# Side-chain replacements in a minibinder for a DUF6559 family protein

The target is a DUF6559 family protein from an uncultured *Psychrobacter* species.

Target sequence: MKLFASYANFKKDCAIHAYMVRLPTMLSANYDRSERYTPEQVIKSIEISTLPQDYKSYAVAMFCDRDAFERYYQTADAPWVYDEIRAKIARLHFRGYISFSVADVYSVSDACNSSSSSGCSSDSGSSDGGGGD

Starting binder sequence: SLRAEIERPMRLMDEIERDAERYRRRLAENGGRVNRFGAAPRFLSPENLRRNRRFLRALLRAV

A model of the two together, with the target as the first chain:
Amino acid sequence: MKLFASYANFKKDCAIHAYMVRLPTMLSANYDRSERYTPEQVIKSIEISTLPQDYKSYAVAMFCDRDAFERYYQTADAPWVYDEIRAKIARLHFRGYISFSVADVYSVSDACNSSSSSGCSSDSGSSDGGGGD
Amino acid sequence: SLRAEIERPMRLMDEIERDAERYRRRLAENGGRVNRFGAAPRFLSPENLRRNRRFLRALLRAV
């Protein structure tokens, strides 16, 4: 039956959304706004929060580069793991562009949260070509 | 229980819909652009949110 496989995927999609929207404000408050974070910073922020605890590797892939991810999860011999996670995030939120940056994540987060004043928005001017949907 | 495990995600959908409303409001304020990808995220589209809620309701009926 497809229902439980679809439900597992739905939970994963919801976790990815929660990390994208809520984690940037926590990271910027605790470690300052940055273009890059360490896996330890990402994991710690999730563990002290009410965010989903079962999909932390998706958040690490969202906020950390490949070398940091592969070192933390010991996946140097499984390079497709990081790529598959990034592809999933990109399909949901960035039109399939797996080269999205932390700045792009902040743009989504800033738009989904109300901000009172004093802009601290950042904007990456980079664009990349790539398959969309 | 299994039913309670599904009803919790229904409330999560309410939060996601509020996030999507804020996103769309910011798009309208910024002339249709929030990031360099232009369009709103697929996950937050009204069509996708409706599909997800319909899916959860169907799951609740099955249990």

All structures and effects described here come from computational prediction, and none has been measured.

## 1. Tyrosine in place of Pro9

The first variant puts tyrosine in place of Pro9, which lies in the binder's first helix and rests against the target's Tyr7. It ranks higher than the starting design and becomes the current lead. The new ring lies against target Phe10, Lys11 and Cys14, and binder Glu5 gains a salt bridge to Lys11. The extra contact may help, but so may simply removing proline, which cannot donate a helical hydrogen bond.

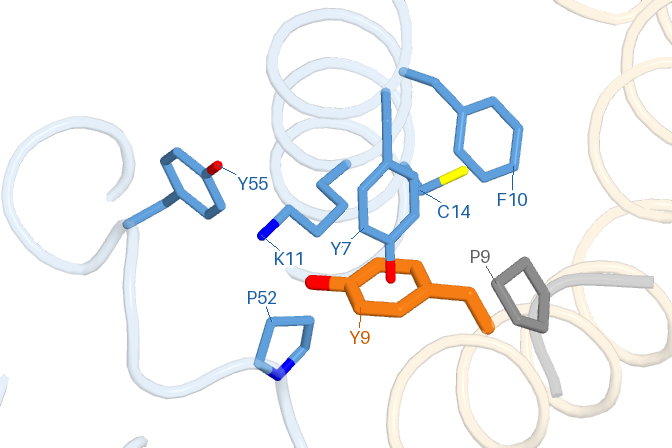
Tyrosine (orange) in place of Pro9 (gray), with target residues (blue) including Tyr7, Phe10, Lys11 and Cys14. These views use one predicted model apiece and draw its polar contacts as dashes; only those that persist from model to model count as bonds in the text.

## 2. Isoleucine in place of Tyr23

Tyr23, farther along the first helix, covers target Val108, Ala111 and Cys112. With isoleucine in its place, the predicted effect is negative, and the current lead stands. Isoleucine keeps only the Cys112 contact, probably because it is too short to span this largely nonpolar patch.

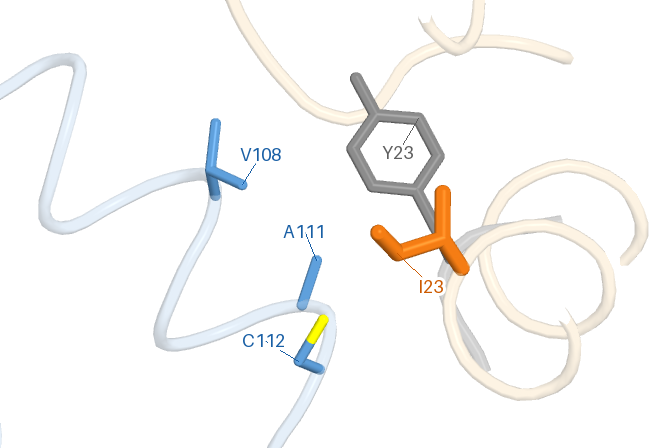
Isoleucine in place of Tyr23, with target Val108, Ala111 and Cys112.

## 3. Histidine in place of Phe43

In the binder's loop, histidine takes the place of Phe43, which touches target Asp13, Cys14, His17 and Leu92. The replacement is predicted to be neutral and is not kept. Histidine packs against target Leu92 and His93 and hydrogen-bonds to the Leu92 backbone, perhaps offsetting the contacts it gives up.

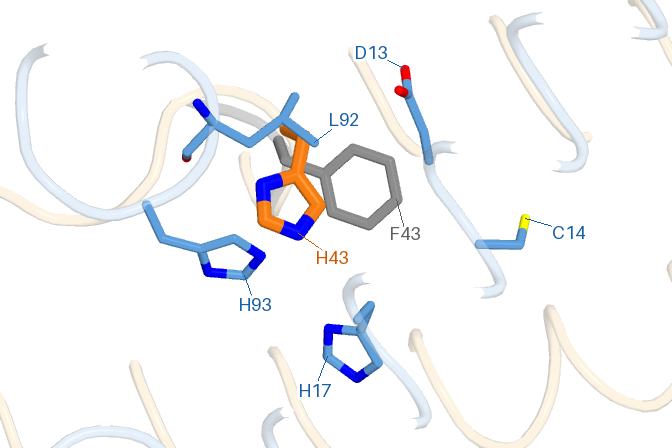
Histidine in place of Phe43, with target Asp13, Cys14, His17, Leu92 and His93.

## 4. Alanine in place of Leu59

Leu59, in the second helix, meets Leu3, Phe4 and Tyr7 near the target's N-terminus. Alanine in its place leaves the ranking about the same, so leucine stays. Alanine only grazes Leu3, which suggests that this packing contributes little.

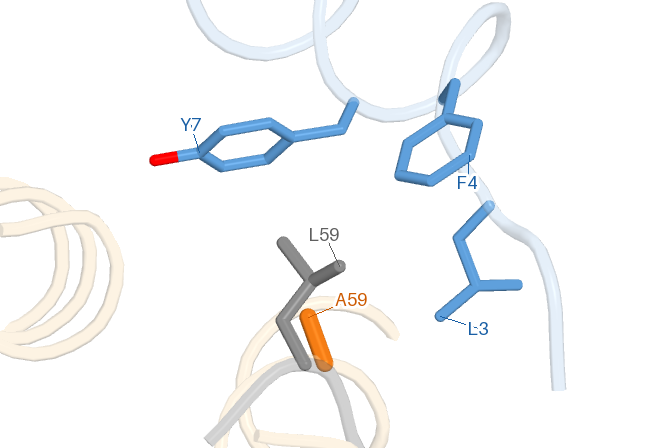
Alanine in place of Leu59, with target Leu3, Phe4 and Tyr7.

## 5. Alanine in place of Arg26

This variant has alanine in place of Arg26, a first-helix residue that leans on target Ala111. The predicted effect is negligible, and the current lead is unchanged. Alanine still reaches Ala111, so arginine's length and charge appear unnecessary.

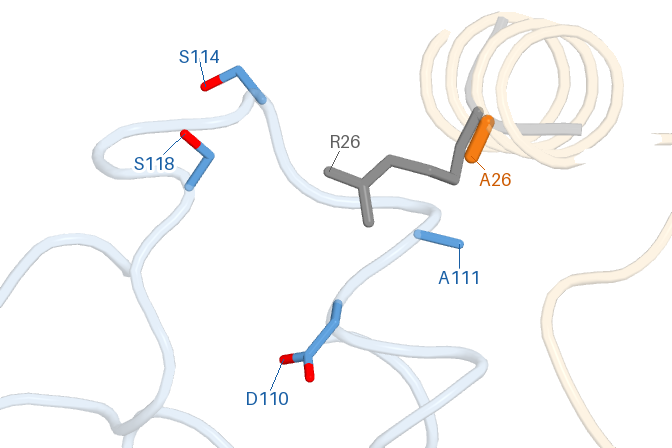
Alanine in place of Arg26, with target Asp110, Ala111 and Ser114.

## 6. Glutamate in place of Tyr9

Glutamate goes in place of the newly installed Tyr9, which contacts target Phe10, Lys11 and Cys14. The variant ranks level with the current lead, and tyrosine is retained. Glutamate packs against target Tyr7 and Phe10. Since such different side chains fare alike, the earlier gain probably owes more to losing proline than to adding a ring.

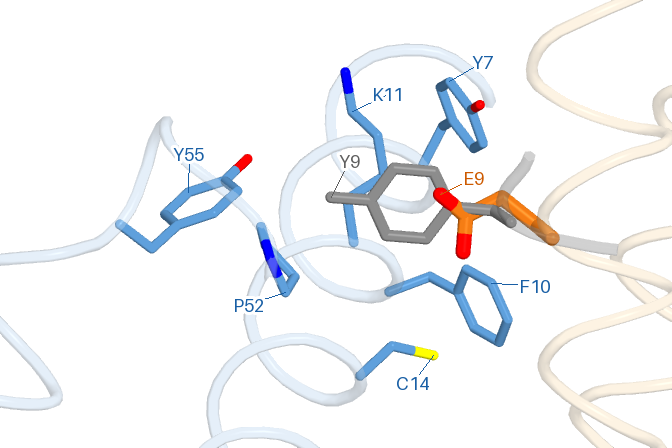
Glutamate in place of Tyr9, with target Tyr7, Phe10, Lys11 and Cys14.

## 7. Proline in place of Tyr23

Here proline stands in place of Tyr23, the binder's ring over target Val108, Ala111 and Cys112. The replacement is predicted to be deleterious and is dropped. Proline touches Ala111 and Cys112 but, like isoleucine, misses Val108. Shorter reach could explain both results, and proline may also distort the helix.

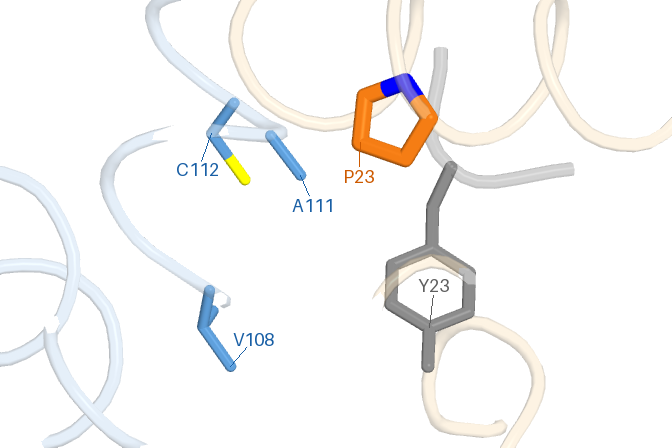
Proline in place of Tyr23, with target Val108, Ala111 and Cys112.

## 8. Valine in place of Leu12

Leu12 of the first helix sits against target Cys14. With valine in its place, the variant ranks higher and becomes the current lead. Valine keeps the Cys14 contact, while binder Tyr9 now reaches target Tyr7 and binder Val34 regains target Ser107. A smaller side chain may let its neighbors settle differently, though the contacts offer no firm explanation.

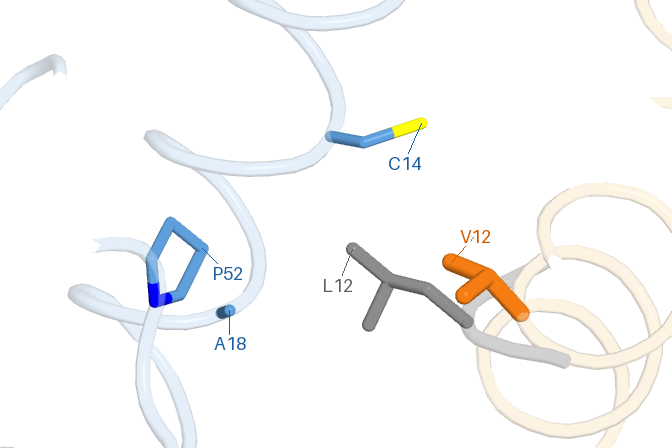
Valine in place of Leu12, with target Cys14, Ala18 and Pro52.

## 9. Arginine in place of Asn52

Arginine is placed in the second helix in place of Asn52, which touches target Phe10. The ranking hardly moves, and asparagine remains. Arginine keeps that contact and forms a salt bridge with target Asp13, but binder Leu44 loses target His17. The changes may cancel, or the ion pair may be worth little in competition with water.

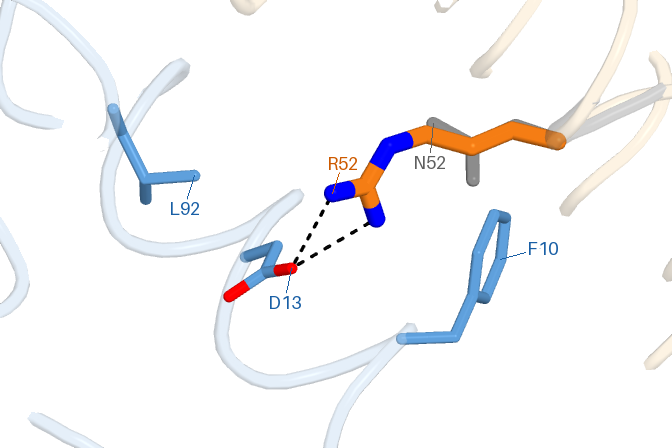
Arginine in place of Asn52, with target Phe10, Asp13 and Leu92.

## 10. Alanine in place of Arg54

Arg54, also in the second helix, has no consistent contact with the target. Alanine in its place is predicted to be neutral and is not adopted. It makes no steady contact either, so the position seems to lie outside the interface.

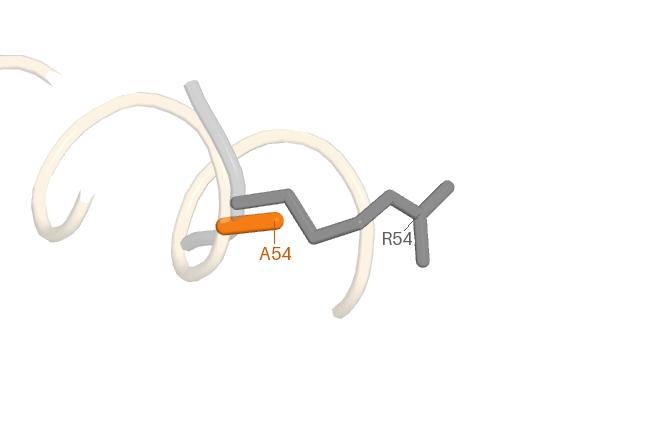
Alanine in place of Arg54, with no target residue near enough to draw.

## 11. Glutamine in place of Leu56

Leu56 in the second helix packs against target Phe10. With glutamine in its place, the predicted effect is strongly negative, and leucine stays. Glutamine still touches Phe10, but binder Tyr9 loses target Tyr7 and Phe10, and binder Val12 loses target Cys14. A polar amide probably suits this hydrophobic spot poorly and unsettles the packing of the first helix too.

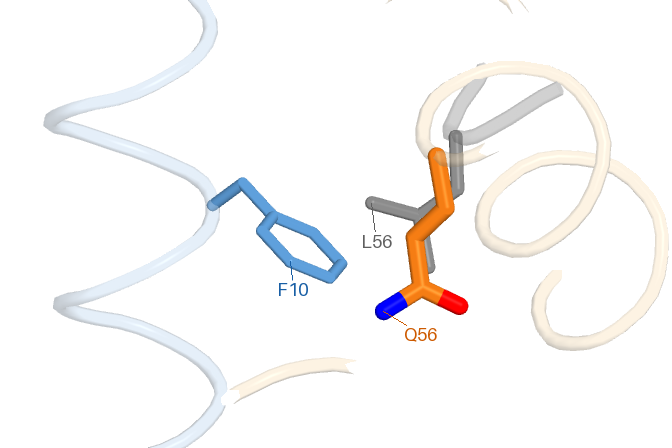
Glutamine in place of Leu56, with target Phe10.

## 12. Isoleucine in place of Ala40

The loop receives isoleucine in place of Ala40, which makes no steady target contact. The replacement is predicted to be beneficial, and this variant becomes the current lead. Isoleucine has no steady contact either, but binder Asn35 gains a hydrogen bond to target Ser107, and binder Phe37 now packs against target Arg95. The effect is presumably indirect, with the branched side chain restraining the loop in a useful shape.

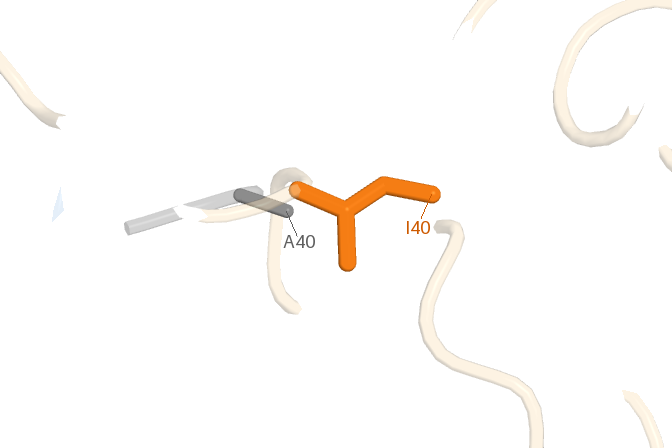
Isoleucine in place of Ala40, with no target residue near enough to draw.

## 13. Valine in place of Leu44

Valine goes in place of Leu44, a loop residue resting on target His17. The variant ranks lower and is set aside. Valine only brushes His17, and the loop's newly gained contacts with target Ser107 and Arg95 disappear. Leucine's extra length may help hold the loop in position.

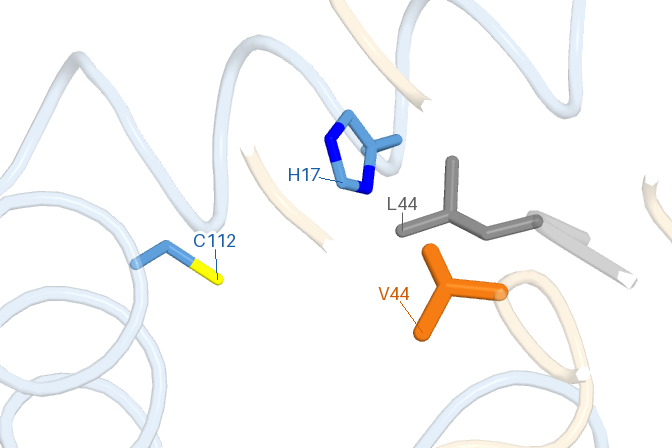
Valine in place of Leu44, with target His17 and Cys112.

## 14. Glutamine in place of Ile16

Ile16 meets target His17 from the first helix. Glutamine in its place has little predicted effect, so the current lead holds. Glutamine preserves the contact, and histidine, being polar itself, plausibly accepts either kind of neighbor.

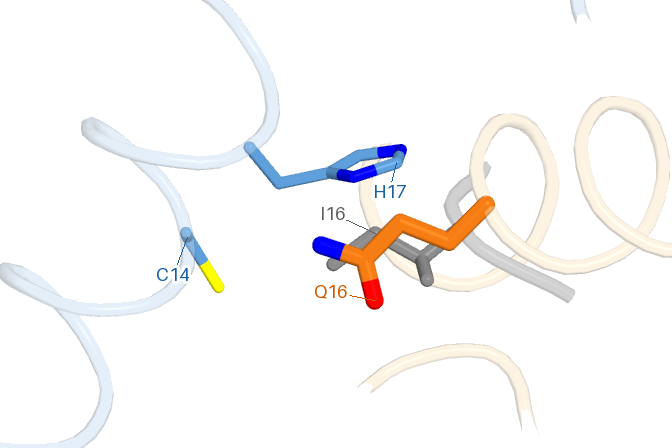
Glutamine in place of Ile16, with target Cys14 and His17.

## 15. Alanine in place of Arg42

This variant has alanine in place of Arg42, a loop residue whose backbone hydrogen-bonds to that of target Leu92. It ranks about the same and is not carried forward. The bond survives, as expected for an interaction that uses no side-chain atoms.

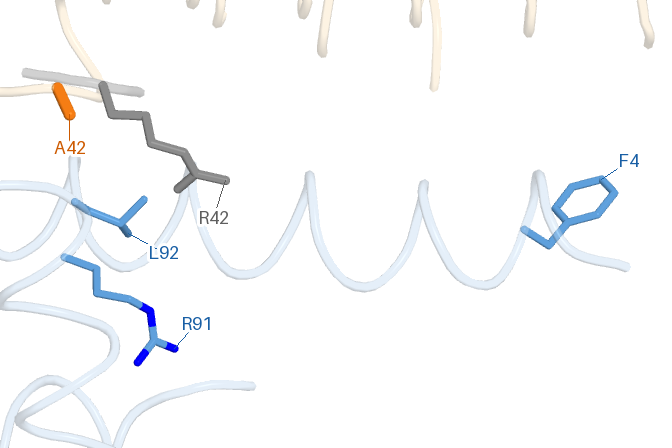
Alanine in place of Arg42, with target Phe4, Arg91 and Leu92.

## 16. Asparagine in place of Asp19

Asp19, in the first helix, hydrogen-bonds to target His17, packs against His17 and Cys112, and forms a salt bridge with the target's Arg22. Asparagine in its place is predicted to be neutral, and aspartate stays. The amide keeps the hydrogen bond and the Cys112 contact without the salt bridge, so the charge appears dispensable.

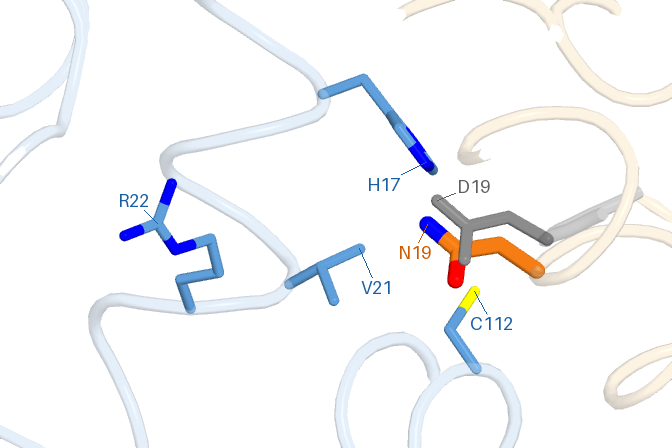
Asparagine in place of Asp19, with target His17, Val21, Arg22 and Cys112.

## 17. Glutamine in place of Phe55

In the second helix, glutamine takes the place of Phe55, which lies against target Ser6, Tyr7 and Phe10. The ranking is essentially unchanged, as is the current lead. Glutamine makes only glancing contact with target Leu3 and Ser6. Binder Leu56 now reaches target Tyr7, which may partly compensate for the missing ring.

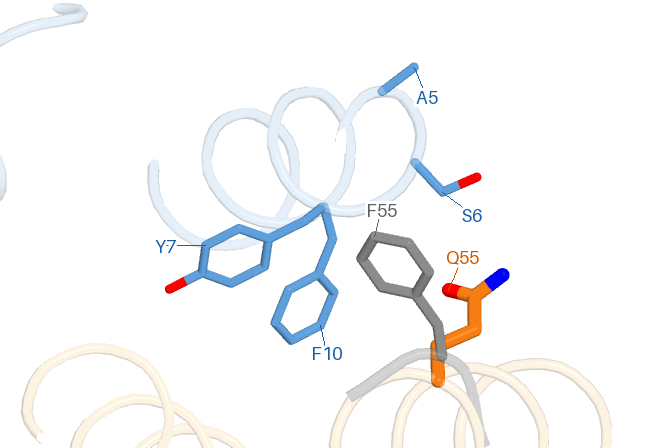
Glutamine in place of Phe55, with target Ser6, Tyr7 and Phe10.

## 18. Glutamate in place of Asp19

Glutamate goes in place of Asp19, the binder's partner for target His17, Arg22 and Cys112. The predicted effect is neutral, and the replacement is not kept. The longer side chain packs against target Val21 and Cys112 and loses the salt bridge. All three residues tried here hydrogen-bond to His17, which may be why they rank alike.

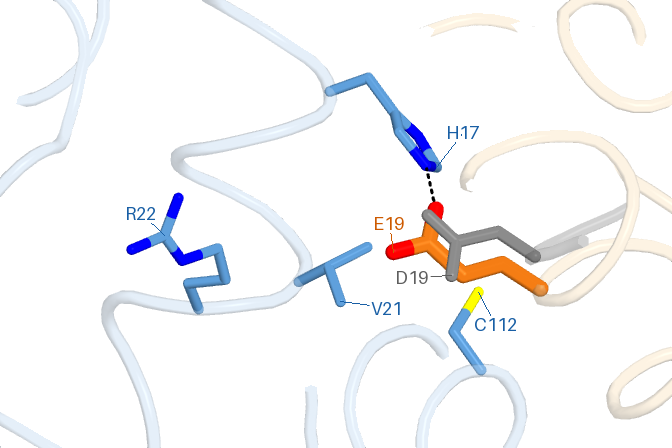
Glutamate in place of Asp19, with target His17, Val21, Arg22 and Cys112.

## The final design

The best design is variant 12, which carries tyrosine in place of Pro9, valine in place of Leu12 and isoleucine in place of Ala40. It ranks far higher than the starting design, and its interface is predicted with confidence.

Final binder sequence: SLRAEIERYMRVMDEIERDAERYRRRLAENGGRVNRFGAIPRFLSPENLRRNRRFLRALLRAV

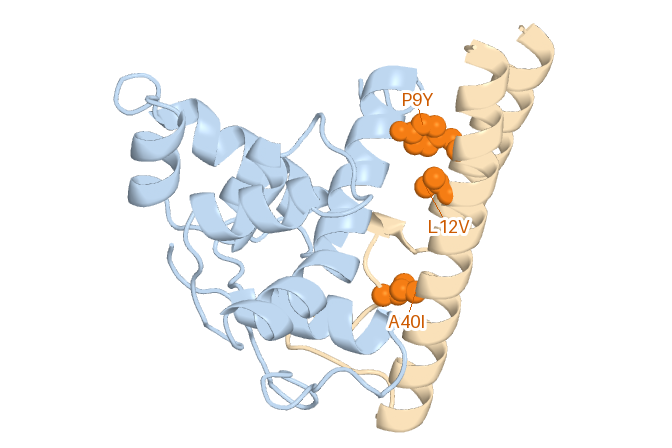
The final complex, with the target pale blue, the binder pale orange and the replaced side chains as orange spheres.

## What the target wants from a binder

The predictions favor three side chains most clearly: a hydrophobic leucine at binder position 56 against target Phe10, a large ring at 23 across target Val108, Ala111 and Cys112, and a leucine at 44 long enough to reach target His17. They also favor tyrosine or glutamate over proline at binder position 9, compact valine at 12 beside target Cys14, and isoleucine at 40, which apparently works by shaping the loop.

The modelled interface also includes a hydrogen bond from binder position 19 to target His17, which aspartate, asparagine and glutamate all supply, and backbone bonds from positions 42 and 43 to target Leu92. Binder Met13, Arg36 and Phe37 contact the target too, but their importance is untested. Binder positions 16, 26, 42, 43, 52, 54, 55 and 59 each tolerate the one replacement tried, and adding or removing a salt bridge makes little predicted difference.

Above all, the predictions argue against a polar residue such as glutamine at binder position 56. They also disfavor shorter side chains at 23 and 44, and proline at either first-helix position where it appears.